Mutations in a nanobody directed at a bacterial RES domain-containing protein

Target, a bacterial RES domain-containing protein: MTAVWRIEKEKYAREAFSGDGAFFFGGRWNQAGTRIIYASQTLALAALEKFVHLQADCGAMRFVCFKIKIPAGVKIKTLESASLPAGWRKSPATDATKDLGTRWAQKMESALLRVPSVIIPPEFDYLINPRHPDYRLLKIGKPADFSFDPRMWTR

Starting nanobody, numbered sequentially along the chain: EVQLVESGGGLVQAGGSLRLSCAASGRTSIIKIYGWFRQAPGKERTFVARINTDDGSTYYADSVKGRFTISRDNAKNTVYLQMNSLKPEDTAIYYCAAAHDNMGSSPADYWGQGTQVTVSS

All structures and binding outcomes described here are computed predictions, and none has been measured experimentally.

Trial 1. When I30Y is introduced into the baseline (the best design so far, initially the starting nanobody), predicted binding is essentially unchanged. Ile30, in CDR1, has no consistent contact with the target, whereas the longer tyrosine rests against target Gln55 and Asp57. Elsewhere, nanobody Phe47 loses contact with target Gly33. Reaching this polar loop with an aromatic ring appears to bring no net benefit, and Ile30 is retained.

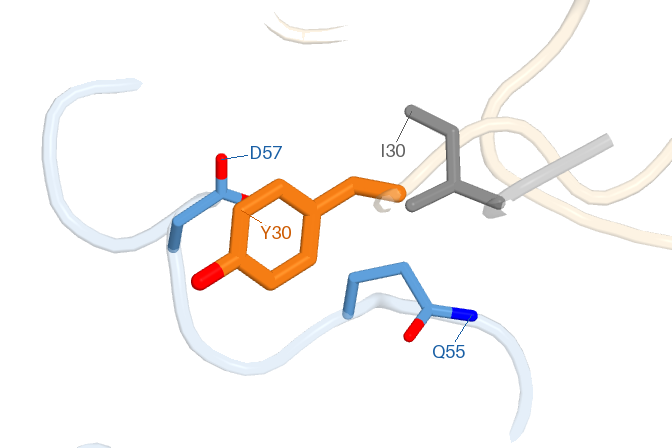
I30Y near target Gln55 and Asp57, with the old side chain in gray, the new one in orange and target residues in blue. Throughout, dashed lines are the polar contacts of just the one model drawn; only those that persist from model to model count as bonds in the text.

Trial 2. The P107Y mutation has little effect on predicted affinity. Pro107, in CDR3, lies against target Tyr12. The tyrosine variant cannot be placed on the target reliably, so its contacts are unknown and the result is hard to interpret. The baseline keeps Pro107.

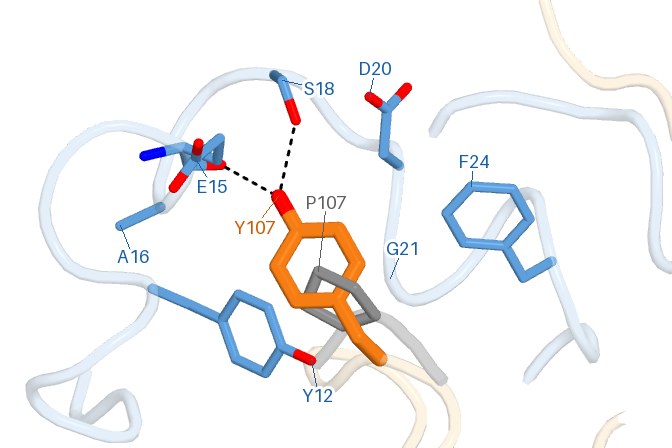
P107Y, shown with target residues including Tyr12, Glu15 and Phe24.

Trial 3. Engineered into the baseline, R50G roughly preserves predicted binding. Arg50, in CDR2, hydrogen-bonds to target Gln31 but also sits near the like charge of target Lys98. Glycine would remove both the bond and the repulsion, which might offset each other, but the variant's binding geometry is too uncertain to confirm this. Arg50 stays.

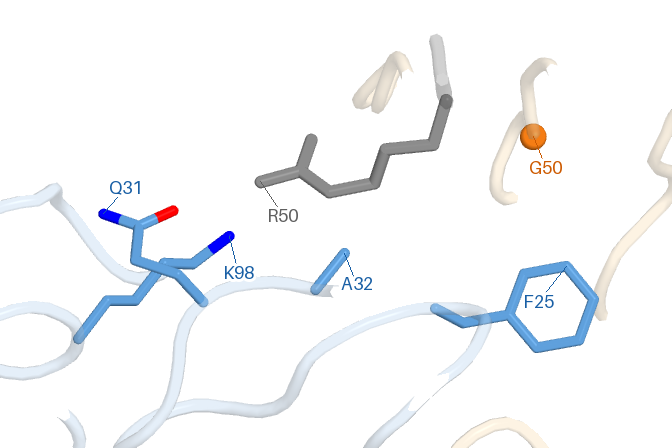
R50G, shown with target Phe25, Gln31, Ala32 and Lys98.

Trial 4. When Y59S is introduced, modelled binding remains about the same. The ring of Tyr59, in CDR2, lies against target Gln31 and Ala32, while the much smaller serine only grazes Gln31. The ring's contacts therefore seem to contribute little in this design. The mutation is not adopted.

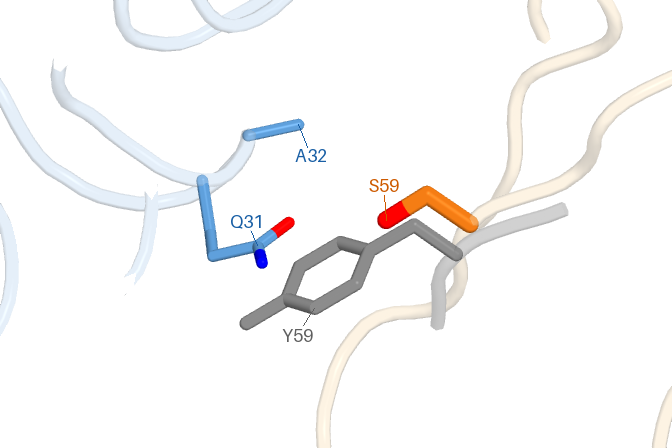
Y59S, shown with target Gln31 and Ala32.

Trial 5. The I30V mutation leaves predicted affinity much as it was. Unlike isoleucine, valine at this CDR1 position makes contact with target Gln55, and nanobody Phe47 again loses target Gly33. Since a smaller and a larger side chain behave alike, position 30 appears tolerant. The starting nanobody remains the baseline.

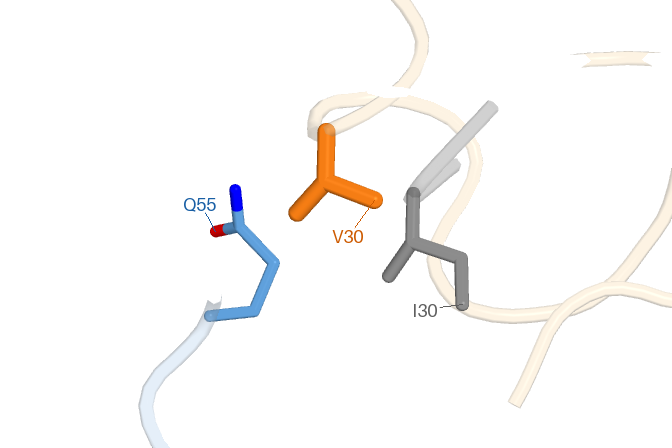
I30V, shown with target Gln55.

Trial 6. Engineered into the baseline, P107G tightens predicted binding. Glycine gives up the proline's packing against target Tyr12 and only brushes Tyr12 and Phe25, but the nanobody shifts on the target. In CDR3, Ser106 and the backbone of Gly104 gain hydrogen bonds to target Arg6. Framework Phe47 gains target Phe24 and loses Gly33, and nanobody Ala99 loses target Phe25. Because tyrosine also removed the proline and brought no gain, the benefit probably comes from glycine's small size or backbone freedom, which may let the loop settle against the target strand. P107G is carried forward.

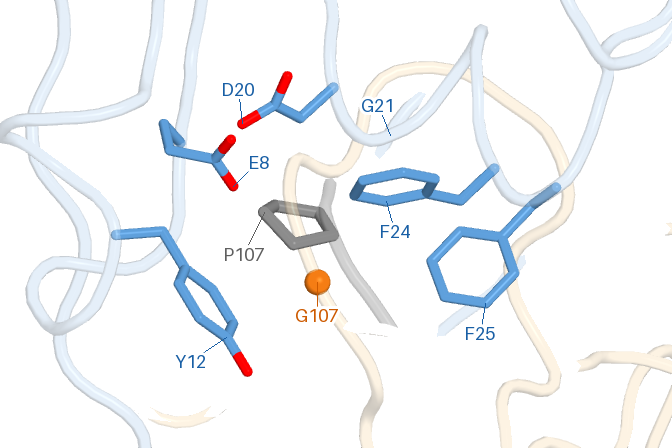
P107G, shown with target residues including Glu8, Tyr12, Phe24 and Phe25.

Trial 7. When A108P is introduced into the new baseline, predicted binding improves. Ala108, in CDR3, makes a backbone hydrogen bond to target Tyr12. Proline keeps that bond and adds contact with target Phe25. Its compact, nonpolar ring is a plausible match for the aromatic side chain, and it may also steady the loop beside the flexible Gly107. A108P joins the baseline.

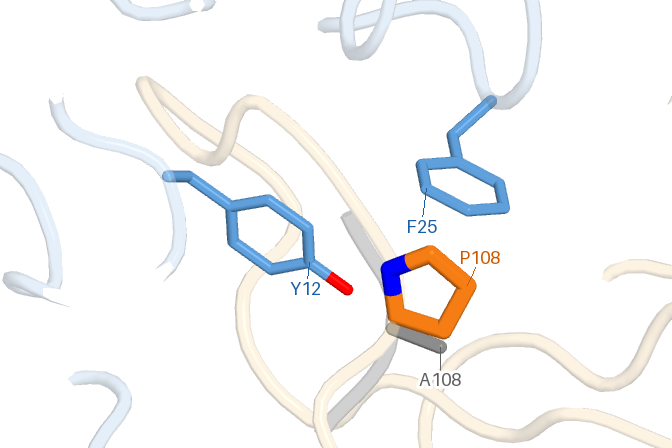
A108P, shown with target Tyr12 and Phe25.

Trial 8. The A99L mutation greatly boosts predicted affinity. Ala99, near the start of CDR3, has had no persistent target contact since the nanobody shifted, and leucine is long enough to reach target Phe25. Further along the loop, Ser105 and the backbone of Gly107 gain hydrogen bonds to target Lys9. Leucine probably fills a hydrophobic gap beside the phenyl ring and helps seat the rest of CDR3. A99L is carried forward.

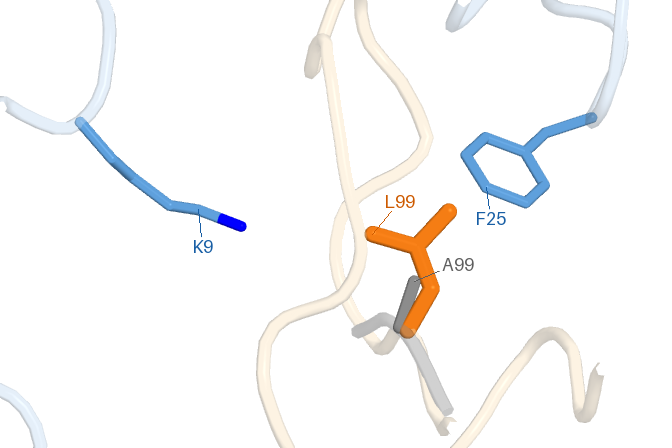
A99L, shown with target Lys9 and Phe25.

Trial 9. Engineered into the baseline, R27N leaves computed binding about level. Arg27, in CDR1, hydrogen-bonds to target Gln55 in this design, whereas the shorter asparagine makes only marginal contact with it. The bond seems dispensable, as is common for polar contacts that compete with water. The baseline keeps Arg27.

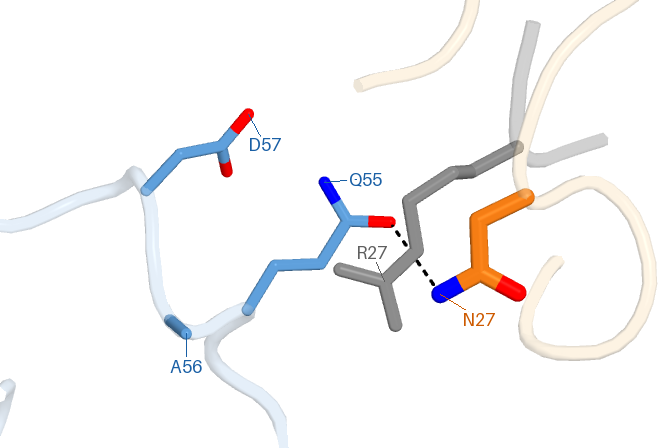
R27N, shown with target Gln55, Ala56 and Asp57.

Trial 10. When H100Q is introduced, binding is predicted to change little. His100, in CDR3, hydrogen-bonds to the backbone of target His53 and rests against target Leu54. Glutamine keeps the Leu54 contact and bonds to the backbone of target Gln55 instead, while nanobody Asp109 gains contact with target Met61. The two polar side chains appear to do equivalent work against this stretch of backbone. His100 is retained.

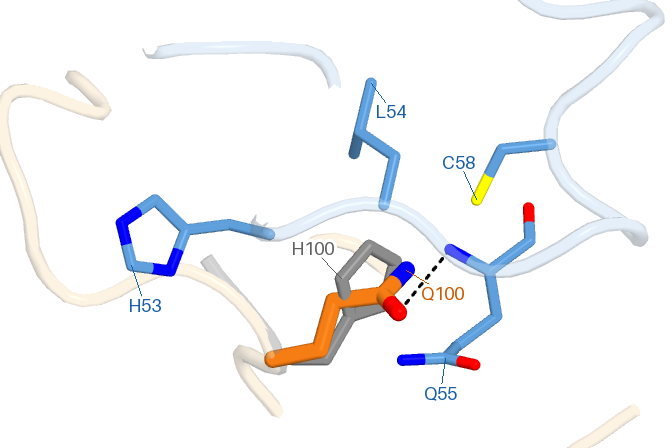
H100Q, shown with target His53, Leu54, Gln55 and Cys58.

Trial 11. The L99N mutation severely compromises predicted affinity. Leu99 sits against target Phe25, which asparagine scarcely contacts. The hydrogen bonds from nanobody Ser105 and Gly107 to target Lys9 disappear, although framework Phe37 gains contact with target Phe24. Asparagine is close to leucine in size but polar, and alanine is nonpolar but short, so the position appears to need both reach and hydrophobicity. Leu99 stays.

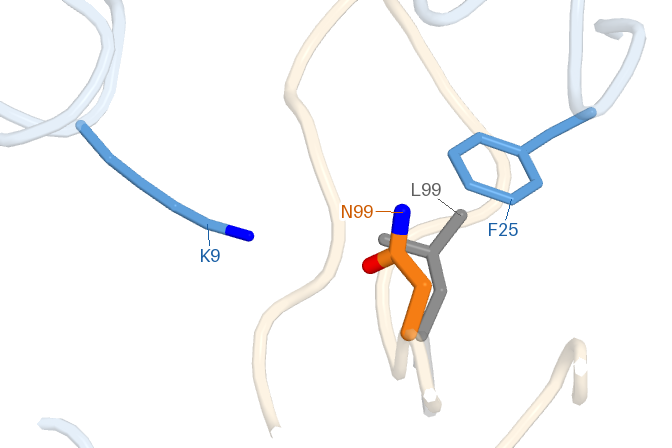
L99N, shown with target Lys9 and Phe25.

Trial 12. Engineered into the baseline, S105D loosens predicted binding. Ser105, in CDR3, hydrogen-bonds to target Lys9. Aspartate trades this for salt bridges with target Arg6 and Lys50, a backbone hydrogen bond to Arg6 and contact with target Tyr38. Nanobody His100 gains target Gln55, but nanobody Asp101 loses its own salt bridge with Lys50, Met103 loses Tyr38, and Asp54 loses target Pro92. The new carboxylate may largely take partners from its neighbors while paying a cost for shedding water. Ser105 is kept.

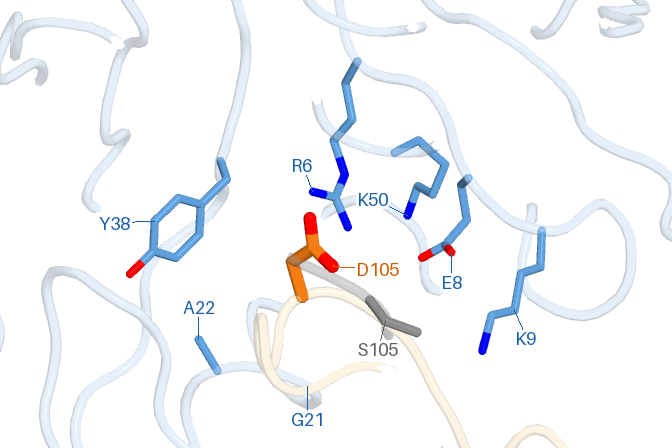
S105D, shown with target residues including Arg6, Lys9, Tyr38 and Lys50.

Trial 13. When Y59W is introduced, predicted binding is largely unaffected. In the current baseline, Tyr59 lies against target Phe23, Ala32 and Gly33. Tryptophan keeps the latter two and exchanges Phe23 for Phe24. Together with the earlier serine result, this suggests that side-chain size matters little at this CDR2 position. Tyr59 remains.

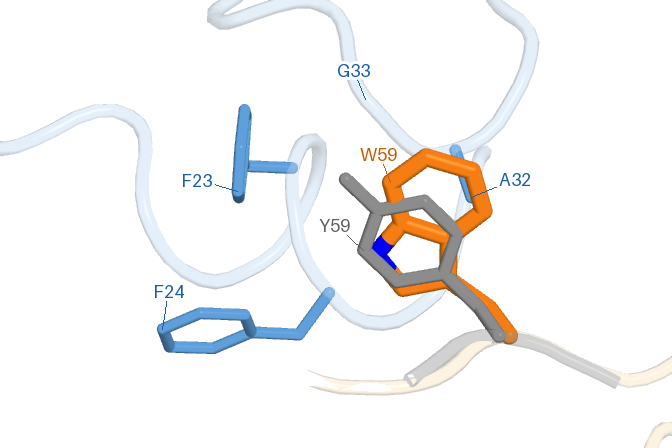
Y59W, shown with target Phe23, Phe24, Ala32 and Gly33.

Trial 14. The S106R mutation sharply reduces predicted affinity. Ser106, in CDR3, hydrogen-bonds to target Arg6 and Glu8 and to the backbone of target Glu15. It also bonds to Glu8 through its own backbone and nestles against target Tyr12 and Glu15. Arginine keeps that backbone bond and the packing, and reaches target Asp20 to form a salt bridge, but it loses the serine's other hydrogen bonds. Nanobody Ser105 gains a bond to Glu8, while His100 loses its bond to target His53. The salt bridge apparently cannot replace a small hydroxyl fitted among several polar partners. Ser106 is retained.

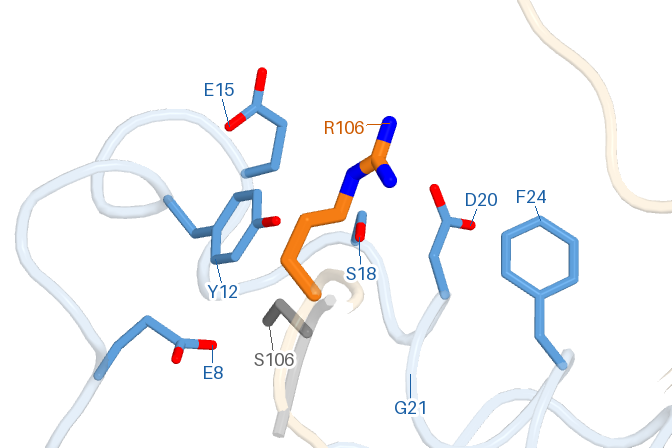
S106R, shown with target residues including Glu8, Tyr12, Glu15 and Asp20.

Trial 15. Engineered into the baseline, S106D weakens predicted binding, though less drastically than S106R. Aspartate loses the serine's hydrogen bonds and its contacts with target Tyr12 and Glu15, and places a negative charge against target Glu8. With both charges disfavored, the site seems to suit a small, neutral hydroxyl, which can both donate and accept hydrogen bonds between target Arg6 and Glu8. The baseline is unchanged.

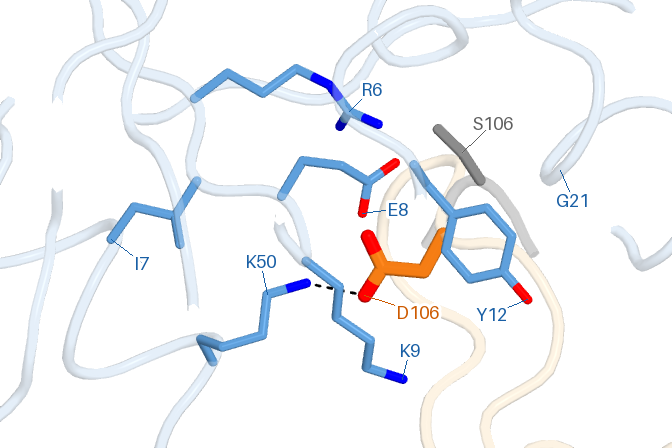
S106D, shown with target residues including Arg6, Glu8, Lys9 and Tyr12.

Trial 16. When P108L is introduced, predicted binding is greatly weakened. Like proline, leucine makes the backbone hydrogen bond to target Tyr12 and contacts target Phe25. Nanobody Gly107 loses its backbone bond to target Lys9, while nanobody Asp55 gains a salt bridge with target Lys98 and Met103 gains contact with target Glu49. These changes do not readily explain so large a drop. Since proline outperforms both alanine and leucine, its constraint on loop shape may matter more than hydrophobic contact alone. Pro108 stays.

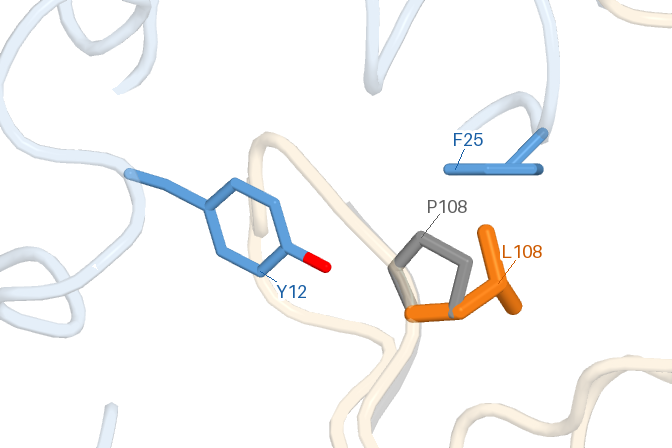
P108L, shown with target Tyr12 and Phe25.

Trial 17. The N52L mutation raises predicted affinity. Asn52, in CDR2, has no regular contact with the target, and leucine only skims target Phe25 and Lys98. Nanobody Tyr59 gains contact with target Phe24. A nonpolar side chain may be more compatible with the edge of this aromatic patch, although such light contacts explain the gain only in part. N52L is carried forward.

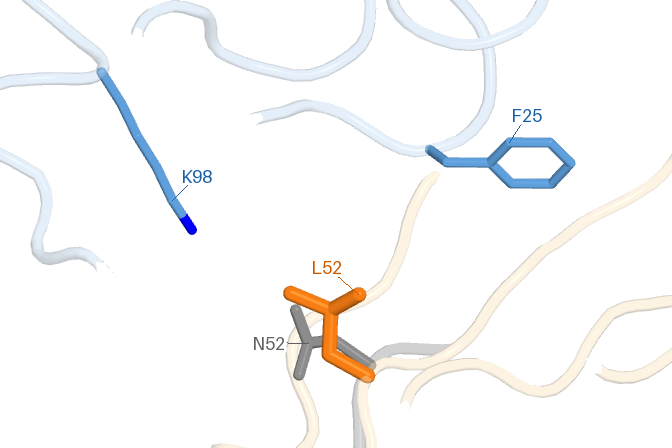
N52L, shown with target Phe25 and Lys98.

The best design overall combines N52L, A99L, P107G and A108P. It is predicted to bind far better than the starting nanobody, and its interface is modelled with confidence.

Final nanobody: EVQLVESGGGLVQAGGSLRLSCAASGRTSIIKIYGWFRQAPGKERTFVARILTDDGSTYYADSVKGRFTISRDNAKNTVYLQMNSLKPEDTAIYYCAALHDNMGSSGPDYWGQGTQVTVSS

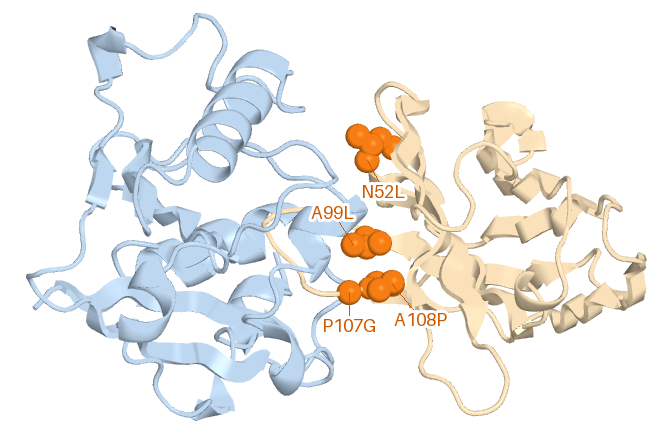
The final complex, with the target in pale blue, the nanobody in pale orange and side chains that differ from the start as orange spheres.

The predictions favor a binder that surrounds target Phe25 with nonpolar side chains. Nanobody Leu99 is central, as a short or polar residue there is much less favorable. Pro108, Ile33 and Phe37 also contact Phe25, Phe47 and Tyr59 meet the neighboring Phe24, and leucine is preferred to asparagine at peripheral position 52.

The predictions also favor a CDR3 that lies closely along target Arg6, Glu8, Lys9 and Tyr12, hydrogen-bonding through its backbone and small hydroxyl groups. This calls for serine at 105 and 106, glycine at 107 and proline at 108, a pairing that probably supplies flexibility and constraint in turn. The changes to avoid are a polar residue at 99, aspartate at 105, either charge at 106 and leucine at 108, even where a new salt bridge forms. The substitutions tried at nanobody positions 27, 30, 59 and 100 make little predicted difference, and the similar result at position 50 remains uncertain.